The binder covered a surface of an EthD domain-containing protein from Elsinoe where a helical stretch, a loop and neighbouring strands form a hydrophobic patch with polar and charged edges. All structures and binding outcomes described here were computed, and none rests on an experimental measurement.

Target sequence: MPTHDASHWTTKSRDDYVFQLLHPRSAEGNFNFDYFFNVHLQKTNDVFKPASLIQTLITRADPTTDFLVVATFIFSDEKRFRKAIDSPEGQALFADVANFSPATPTVVSGVVVREH

Starting minibinder, 89 residues: MKLAPEDKVFELRMKIFGVQNEIAQLILKIDNGEATEEDRKRLRELKAELKELLKQFDPKRRKISIKGFEEGLENARRNNARIRAKKAQ

Modelled complex:
């Protein structure tokens, strides 16, 4: 076992970064899913894919929770993600939320520290 | 676990996002003819708050944030007007 310095076993230099938007239950009935799936997510692809987006997961939250929709974006490069949201196109994505939801989502984000 | 110095900039950006989103919601409500006097007062308060938050950005980030929001808002207003016109007819 070549593990007496376990830090080198992570030869993967990639620190994946997760950016989540939790859309509140209060948007139920007024959340425009057609616009979200067919327009907004295309805009997110245009901005995020060049910025190391590797996966998008859209979750319809269980009806008993305080959330309606959870959008999860996973990036392989935190710095490229942060640069993308600094751009005019990235800032325009935030303004586009008003086109599909009457309520501001909660942002949760962070670096992936363990995979199983 | 490592704290990056840019975390404070990111936190400020997320706070600005919240204020900008509420501003956008109120502007669309006004465009739809559904805004109250309280909504208009809230909008003025939020615009003042946004101006103060933007001062905390360096000038380059401030300009980019303003431009991006203005472009995104213009698109949202145009789309909303299109939807409103179809519902009225």
């Amino acid at each position: 076992m070549p593990t007496h310095d376990a830090s080198h076993w992570t030869t993967k230099s990639r620190d994946d970064y997760v950016f989540q938007l939790l859309h509140p239950r209060s948007a139920e009935g007024n959340f425009n899913f057609d616009y979200f799936f067919n327009v907004h997510l295309q805009k997110t692809n245009d901005v995020f894919k060049p910025a190391s987006l590797i996966q998008t997961l859209i979750t319809r939250a269980d009806p008993t929770t305080d959330f309606l929709v959870v959008a999860t974006f996973i990036f392989s490069d935190e710095k490229r993600f942060r640069k993308a949201i600094d751009s005019p196109e990235g800032q325009a994505l935030f303004a586009d939320v008003a086109n599909f939801s009457p309520a501001t989502p909660t942002v949760v984000s962070g670096v992936v520290v363990r995979e199983h | 676990m490592k704290l990056a110095p840019e975390d404070k900039v990111f936190e400020l950006r997320m706070k600005i996002f919240g204020v900008q989103n509420e501003i956008a919601q109120l502007i669309l409500k006004i465009d739809n003819g559904e805004a109250t006097e309280e909504d208009r007062k809230r909008l003025r308060e939020l615009k003042a708050e946004l101006k103060e938050l933007l001062k905390q950005f360096d000038p380059k980030r401030r300009k980019i944030s303003i431009k991006g929001f203005e472009e995104g808002l213009e698109n949202a207003r145009r789309n909303n007007a299109r939807i409103r016109a179809k519902k009225a007819q």

In the starting design, binder helix 1 laid F10, M14 and F17 across the patch, which included target F19, F81, I85, F94 and V107. Binder D7 formed a salt bridge with target R82, and binder R13 and R61 both paired with target D86. Binder helix 3 ran alongside the target's helical stretch.

## Variant 1: G68V

G68V made the modelled interaction much stronger than in the starting design. The glycine in binder helix 3 had only grazed target P88, Q91 and A92, whereas valine packed against all three, probably filling a space that glycine left open. This variant became the current lead.

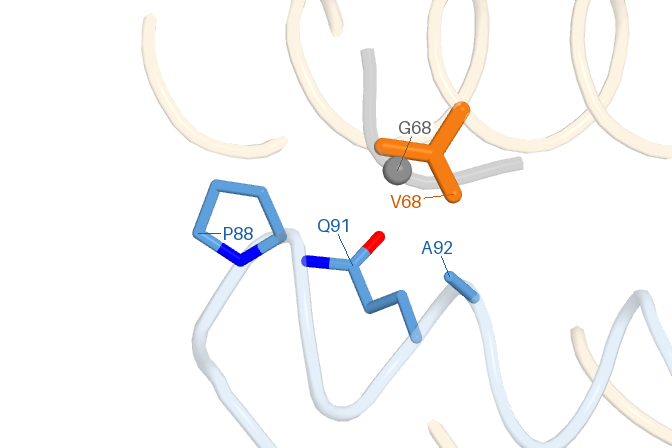
G68V is shown with the old residue in gray, the new side chain in orange and target P88, Q91 and A92 in blue. Here and below, any dashes link polar atoms that lie close in one sampled model; the discussion ignores those that don't recur across predictions.

## Variant 2: G18M

G18M left predicted affinity about the same and was not kept. Methionine in helix 1 rested on target loop residue T104, which glycine had scarcely reached. Meanwhile, binder R13 lost its packing with target I85 and D86, possibly offsetting the gain.

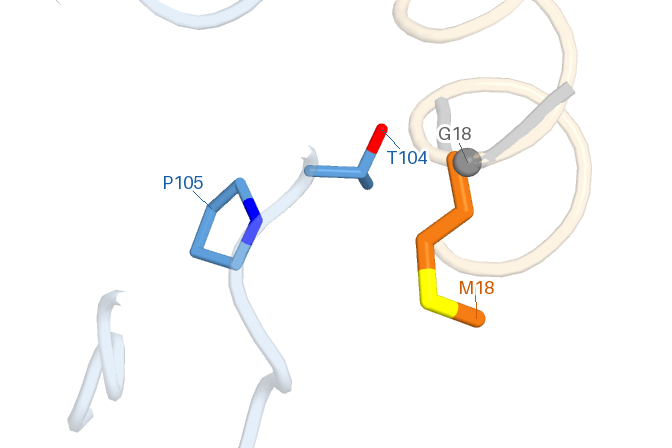
G18M is shown beside target T104 and P105.

## Variant 3: N21I

N21I ranked level with the current lead, which was retained. Isoleucine gave up a hydrogen bond to target T104 but added packing with target F94, V97 and P105. Binder F17 lost contact with the latter two, suggesting that packing was largely redistributed.

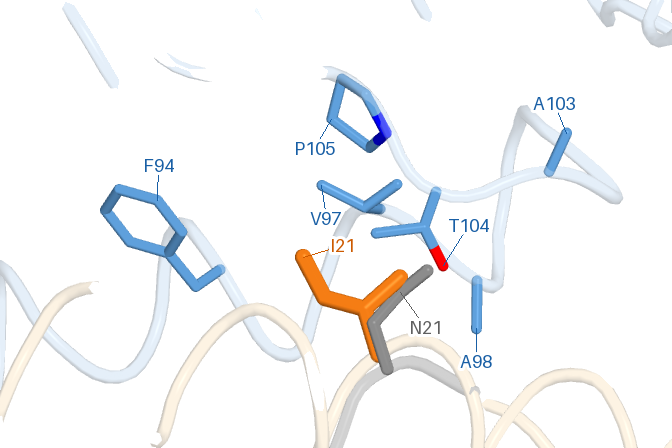
N21I appears with target residues including F94, V97, T104 and P105.

## Variant 4: R13N

R13N lowered predicted affinity and was discarded. Arginine in helix 1 had lain against target I85, D86 and Q91 and formed a salt bridge with D86. Asparagine hydrogen-bonded to D86 and Q91, but this apparently could not replace the charge and packing of the longer side chain.

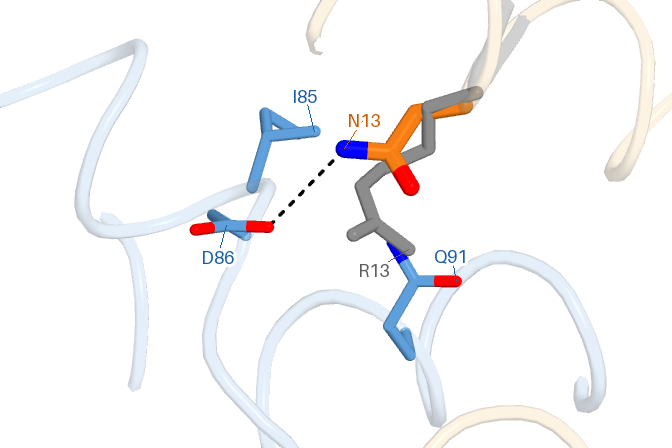
R13N is shown with target I85, D86 and Q91.

## Variant 5: F10M+A76Y

F10M+A76Y ranked far lower than the current lead and was dropped. Methionine kept the contacts with target F19, F81 and I85 but exchanged R82 for V107. In helix 3, tyrosine packed against target A98 and N99, which alanine had only brushed, and hydrogen-bonded to the A95 backbone. The binder also shifted on the target, and either the lost ring or the added bulk could have been responsible.

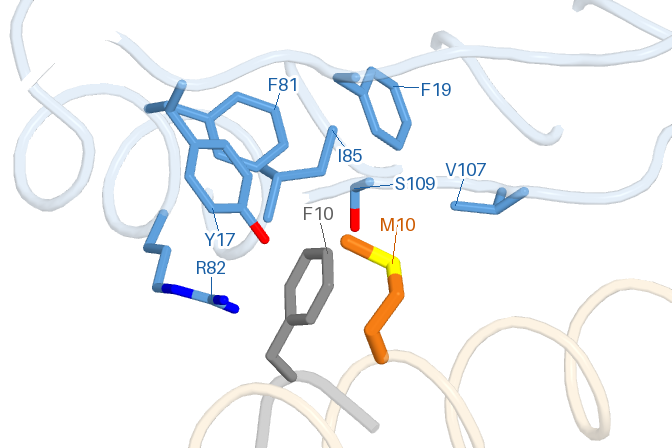
F10M appears with target residues including F19, F81, R82, I85 and V107.

## Variant 6: F17K

With F17K, the modelled interaction became much weaker, so phenylalanine stayed. Its ring had covered target F94, V97, P105 and V107. Lysine retained only F94 of these and turned to hydrogen-bond with target Q91, consistent with a charged group being poorly suited to the nonpolar patch.

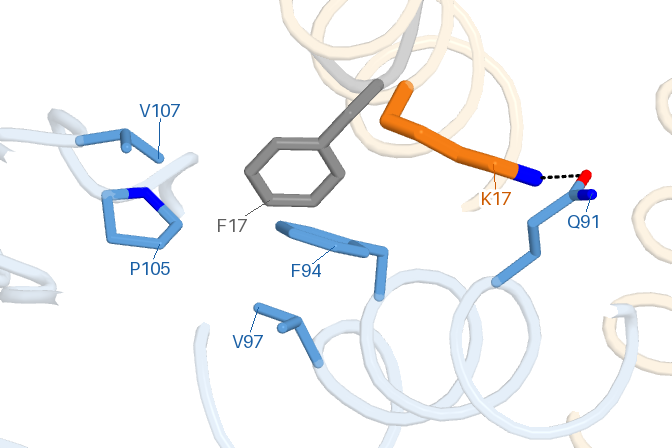
F17K is shown with target Q91, F94, V97, P105 and V107.

## Variant 7: L28M

L28M was predicted to be harmless, but brought no gain and was not adopted. Both side chains touched target A98 from helix 1, so one hydrophobic residue seemed to serve as well as the other.

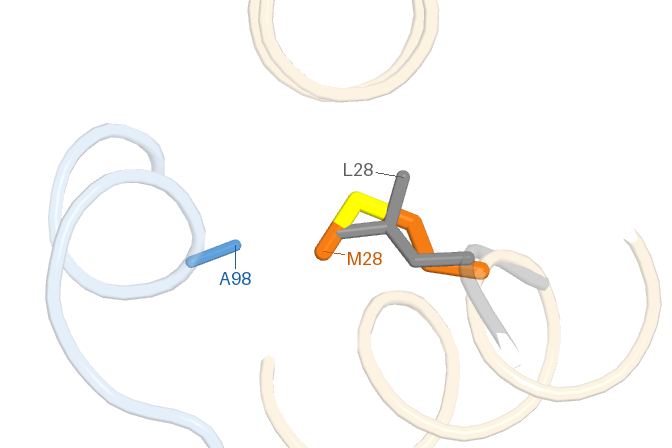
L28M is shown next to target A98.

## Variant 8: E6L+R61E

Predicted affinity was far lower with E6L+R61E, and neither substitution was kept. Binder E6 had been marginally in contact with target R82, and leucine found no steady partner. Glutamate at binder position 61 lost the salt bridge and packing with target D86. Reversing the charge near that aspartate was the likelier cause, although it was not tested alone.

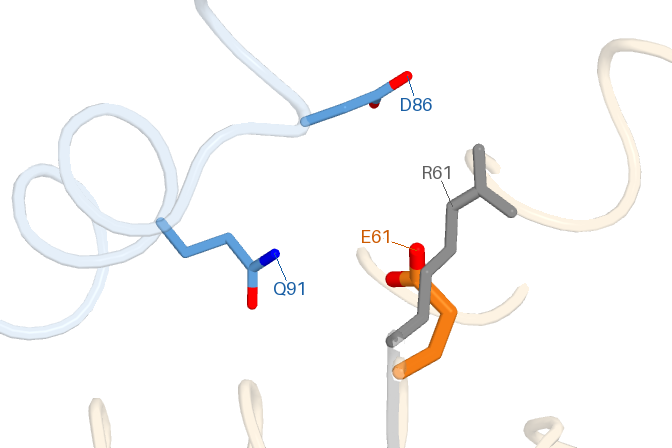
R61E appears with target D86 and Q91.

## Variant 9: G18M+Q25N

G18M+Q25N ranked higher and became the current lead, with G68V retained. Methionine again lay against target T104. Asparagine kept glutamine's contact with target P102 and added a hydrogen bond to its backbone, while binder F17 gained contact with target L21. Because G18M alone had been neutral, the gain probably depended on the shorter amide fitting the loop, either by itself or together with the methionine.

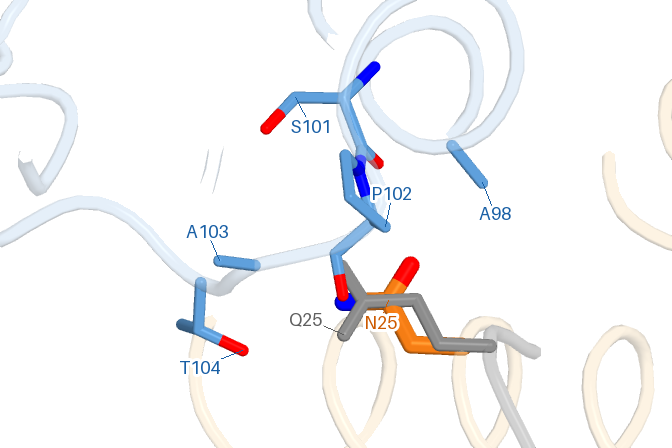
Q25N is shown with target A98 and S101 through T104.

## Variant 10: F17D

F17D was predicted to be harmful and was rejected. Aspartate touched only target F94, losing L21, V97, P105 and V107, and binder R13 lost its salt bridge with target D86. A short, charged side chain presumably left much of the hydrophobic patch uncovered.

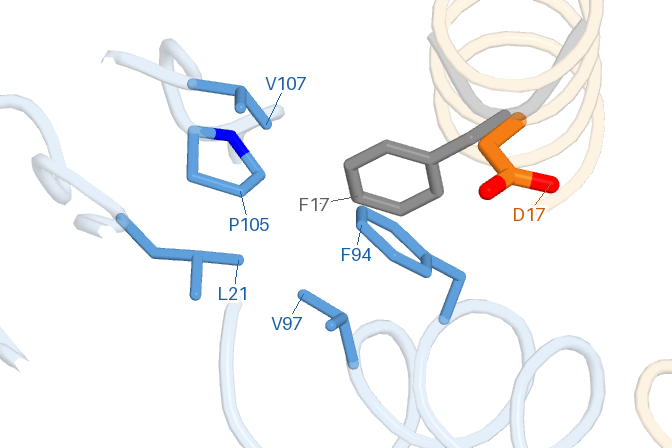
F17D appears with target L21, F94, V97, P105 and V107.

## Variant 11: V9L+F17D

V9L+F17D weakened the modelled interaction greatly, leaving the current lead in place. Aspartate again kept only target F94, while valine and leucine at binder position 9 both merely skimmed target D86. The contacts did not explain why the pair fared worse than F17D alone.

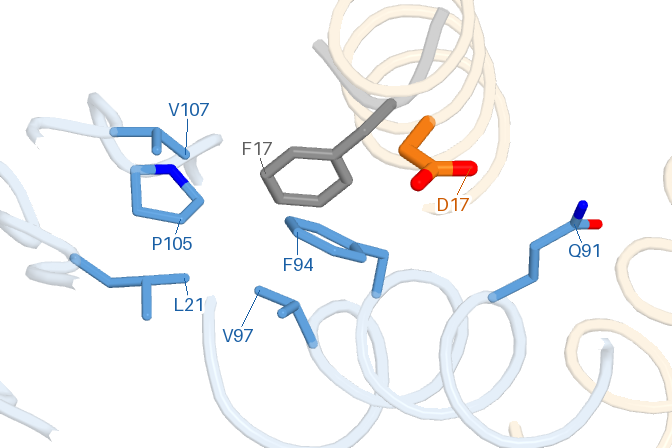
F17D is shown with target L21, Q91, F94, V97, P105 and V107.

## Variant 12: N25H

N25H ranked lower and was not carried forward. Histidine still sat against target P102 but lacked the backbone hydrogen bond, and binder F17 lost contact with target L21, V97 and P105. This supported the inference that asparagine helped to seat helix 1 on the loop.

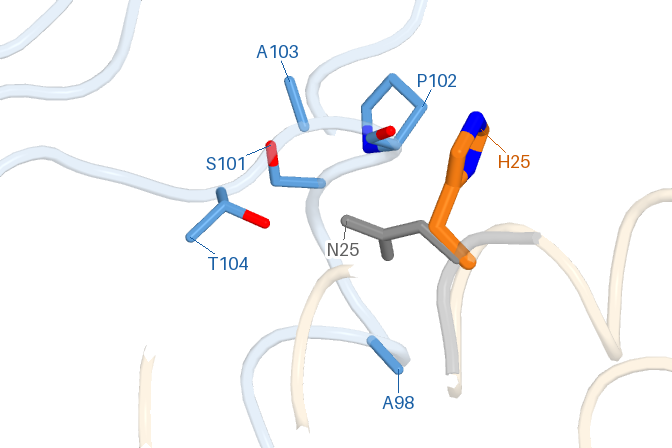
N25H appears beside target A98 and S101 through T104.

## Variant 13: N21I

N21I, now on the lead containing G18M+Q25N, had little effect on predicted affinity and was set aside. Isoleucine again traded the hydrogen bond with target T104 for wider packing that included target F94 and V97. Binder M14 and F17 lost those respective contacts, as though neighbouring side chains were competing for one surface.

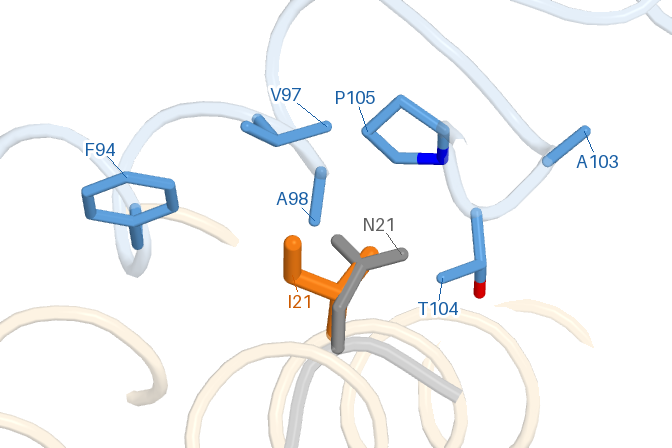
N21I is shown with target F94, V97, A98 and A103 through P105.

## Variant 14: F10R

F10R was predicted to be very harmful and was discarded. Phenylalanine had nestled against target F81, R82 and I85, whereas arginine contacted only R82, bringing like charges together. The salt bridge from binder D7 to target R82 also disappeared. Repulsion and lost hydrophobic packing probably both contributed.

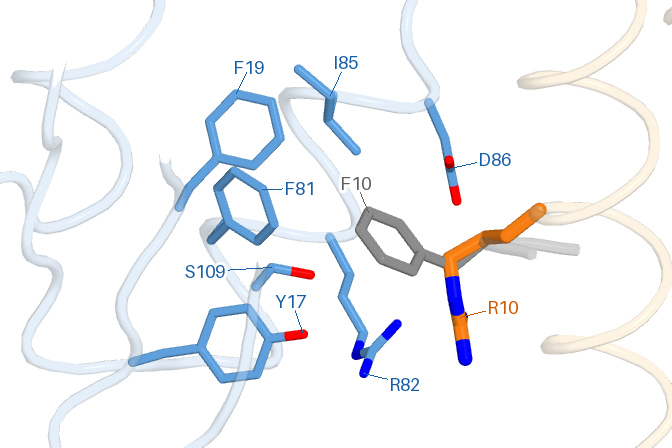
F10R appears with target residues including F19, F81, R82 and I85.

## Variant 15: I83R

I83R left the ranking essentially unchanged and was not kept. Isoleucine in helix 3 had no stable target contact, and arginine only just reached target N99, apparently too lightly to matter.

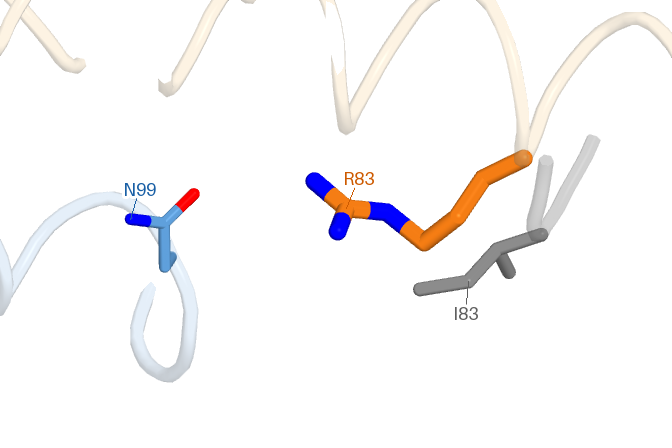
I83R is shown near target N99.

## Variant 16: E74K

With E74K, the modelled interaction was about as strong as before, and the current lead stood. Neither residue at this helix 3 position engaged the target steadily, which probably explained why the charge reversal was tolerated.

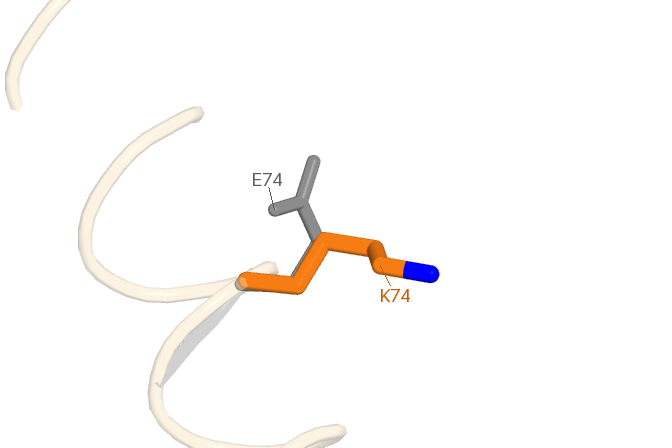
E74K is shown with no target residue close enough to draw.

## Variant 17: K8Q

K8Q was predicted to be neutral and was not adopted. Neither lysine nor glutamine at this helix 1 position made lasting contact with the target, so the charge seemed dispensable for the interface.

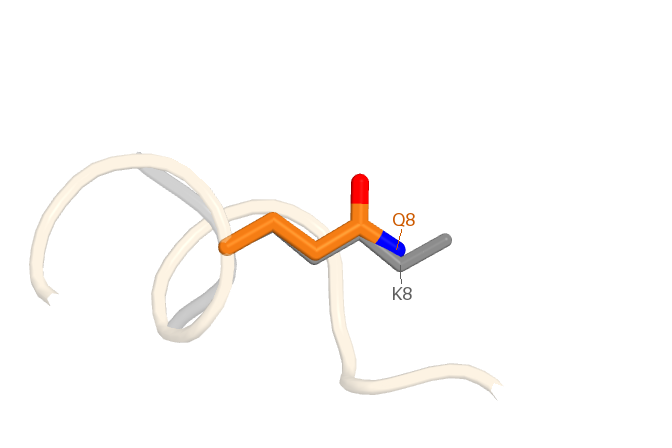
K8Q appears without any nearby target residue.

## The final design and what the target favors

The best design overall was variant 9, carrying G18M+Q25N+G68V. It ranked far higher than the starting design, and its interface was predicted with confidence.

Final sequence: MKLAPEDKVFELRMKIFMVQNEIANLILKIDNGEATEEDRKRLRELKAELKELLKQFDPKRRKISIKVFEEGLENARRNNARIRAKKAQ

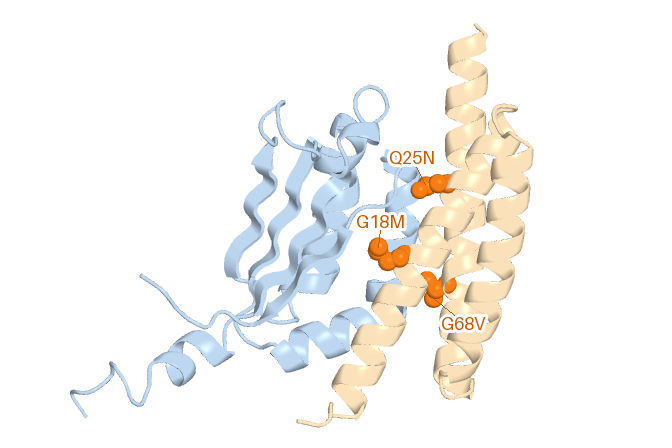
The final complex is shown with the target in pale blue, the binder in pale orange and the G18M, Q25N and G68V side chains as orange spheres.

The predictions favored a hydrophobic centre on binder helix 1, with F10 against target F81 and I85, and F17 across target L21, F94, V97, P105 and V107. Binder M14 packed between them but was never varied. At the edge, the models favored arginines at binder position 13 and probably 61, both paired with target D86. They also preferred valine to glycine at binder position 68, facing target P88, Q91 and A92, and asparagine at binder position 25, bonded to the target P102 backbone and accompanied by binder M18 on target T104.

The predictions argued against arginine at binder position 10, either charge at 17, histidine at 25, and loss of the positive charges around target D86. Added packing brought no predicted benefit where it displaced a neighbour's contacts, as at binder position 21, and the substitutions tried at peripheral binder positions 8, 28, 74 and 83 made little difference.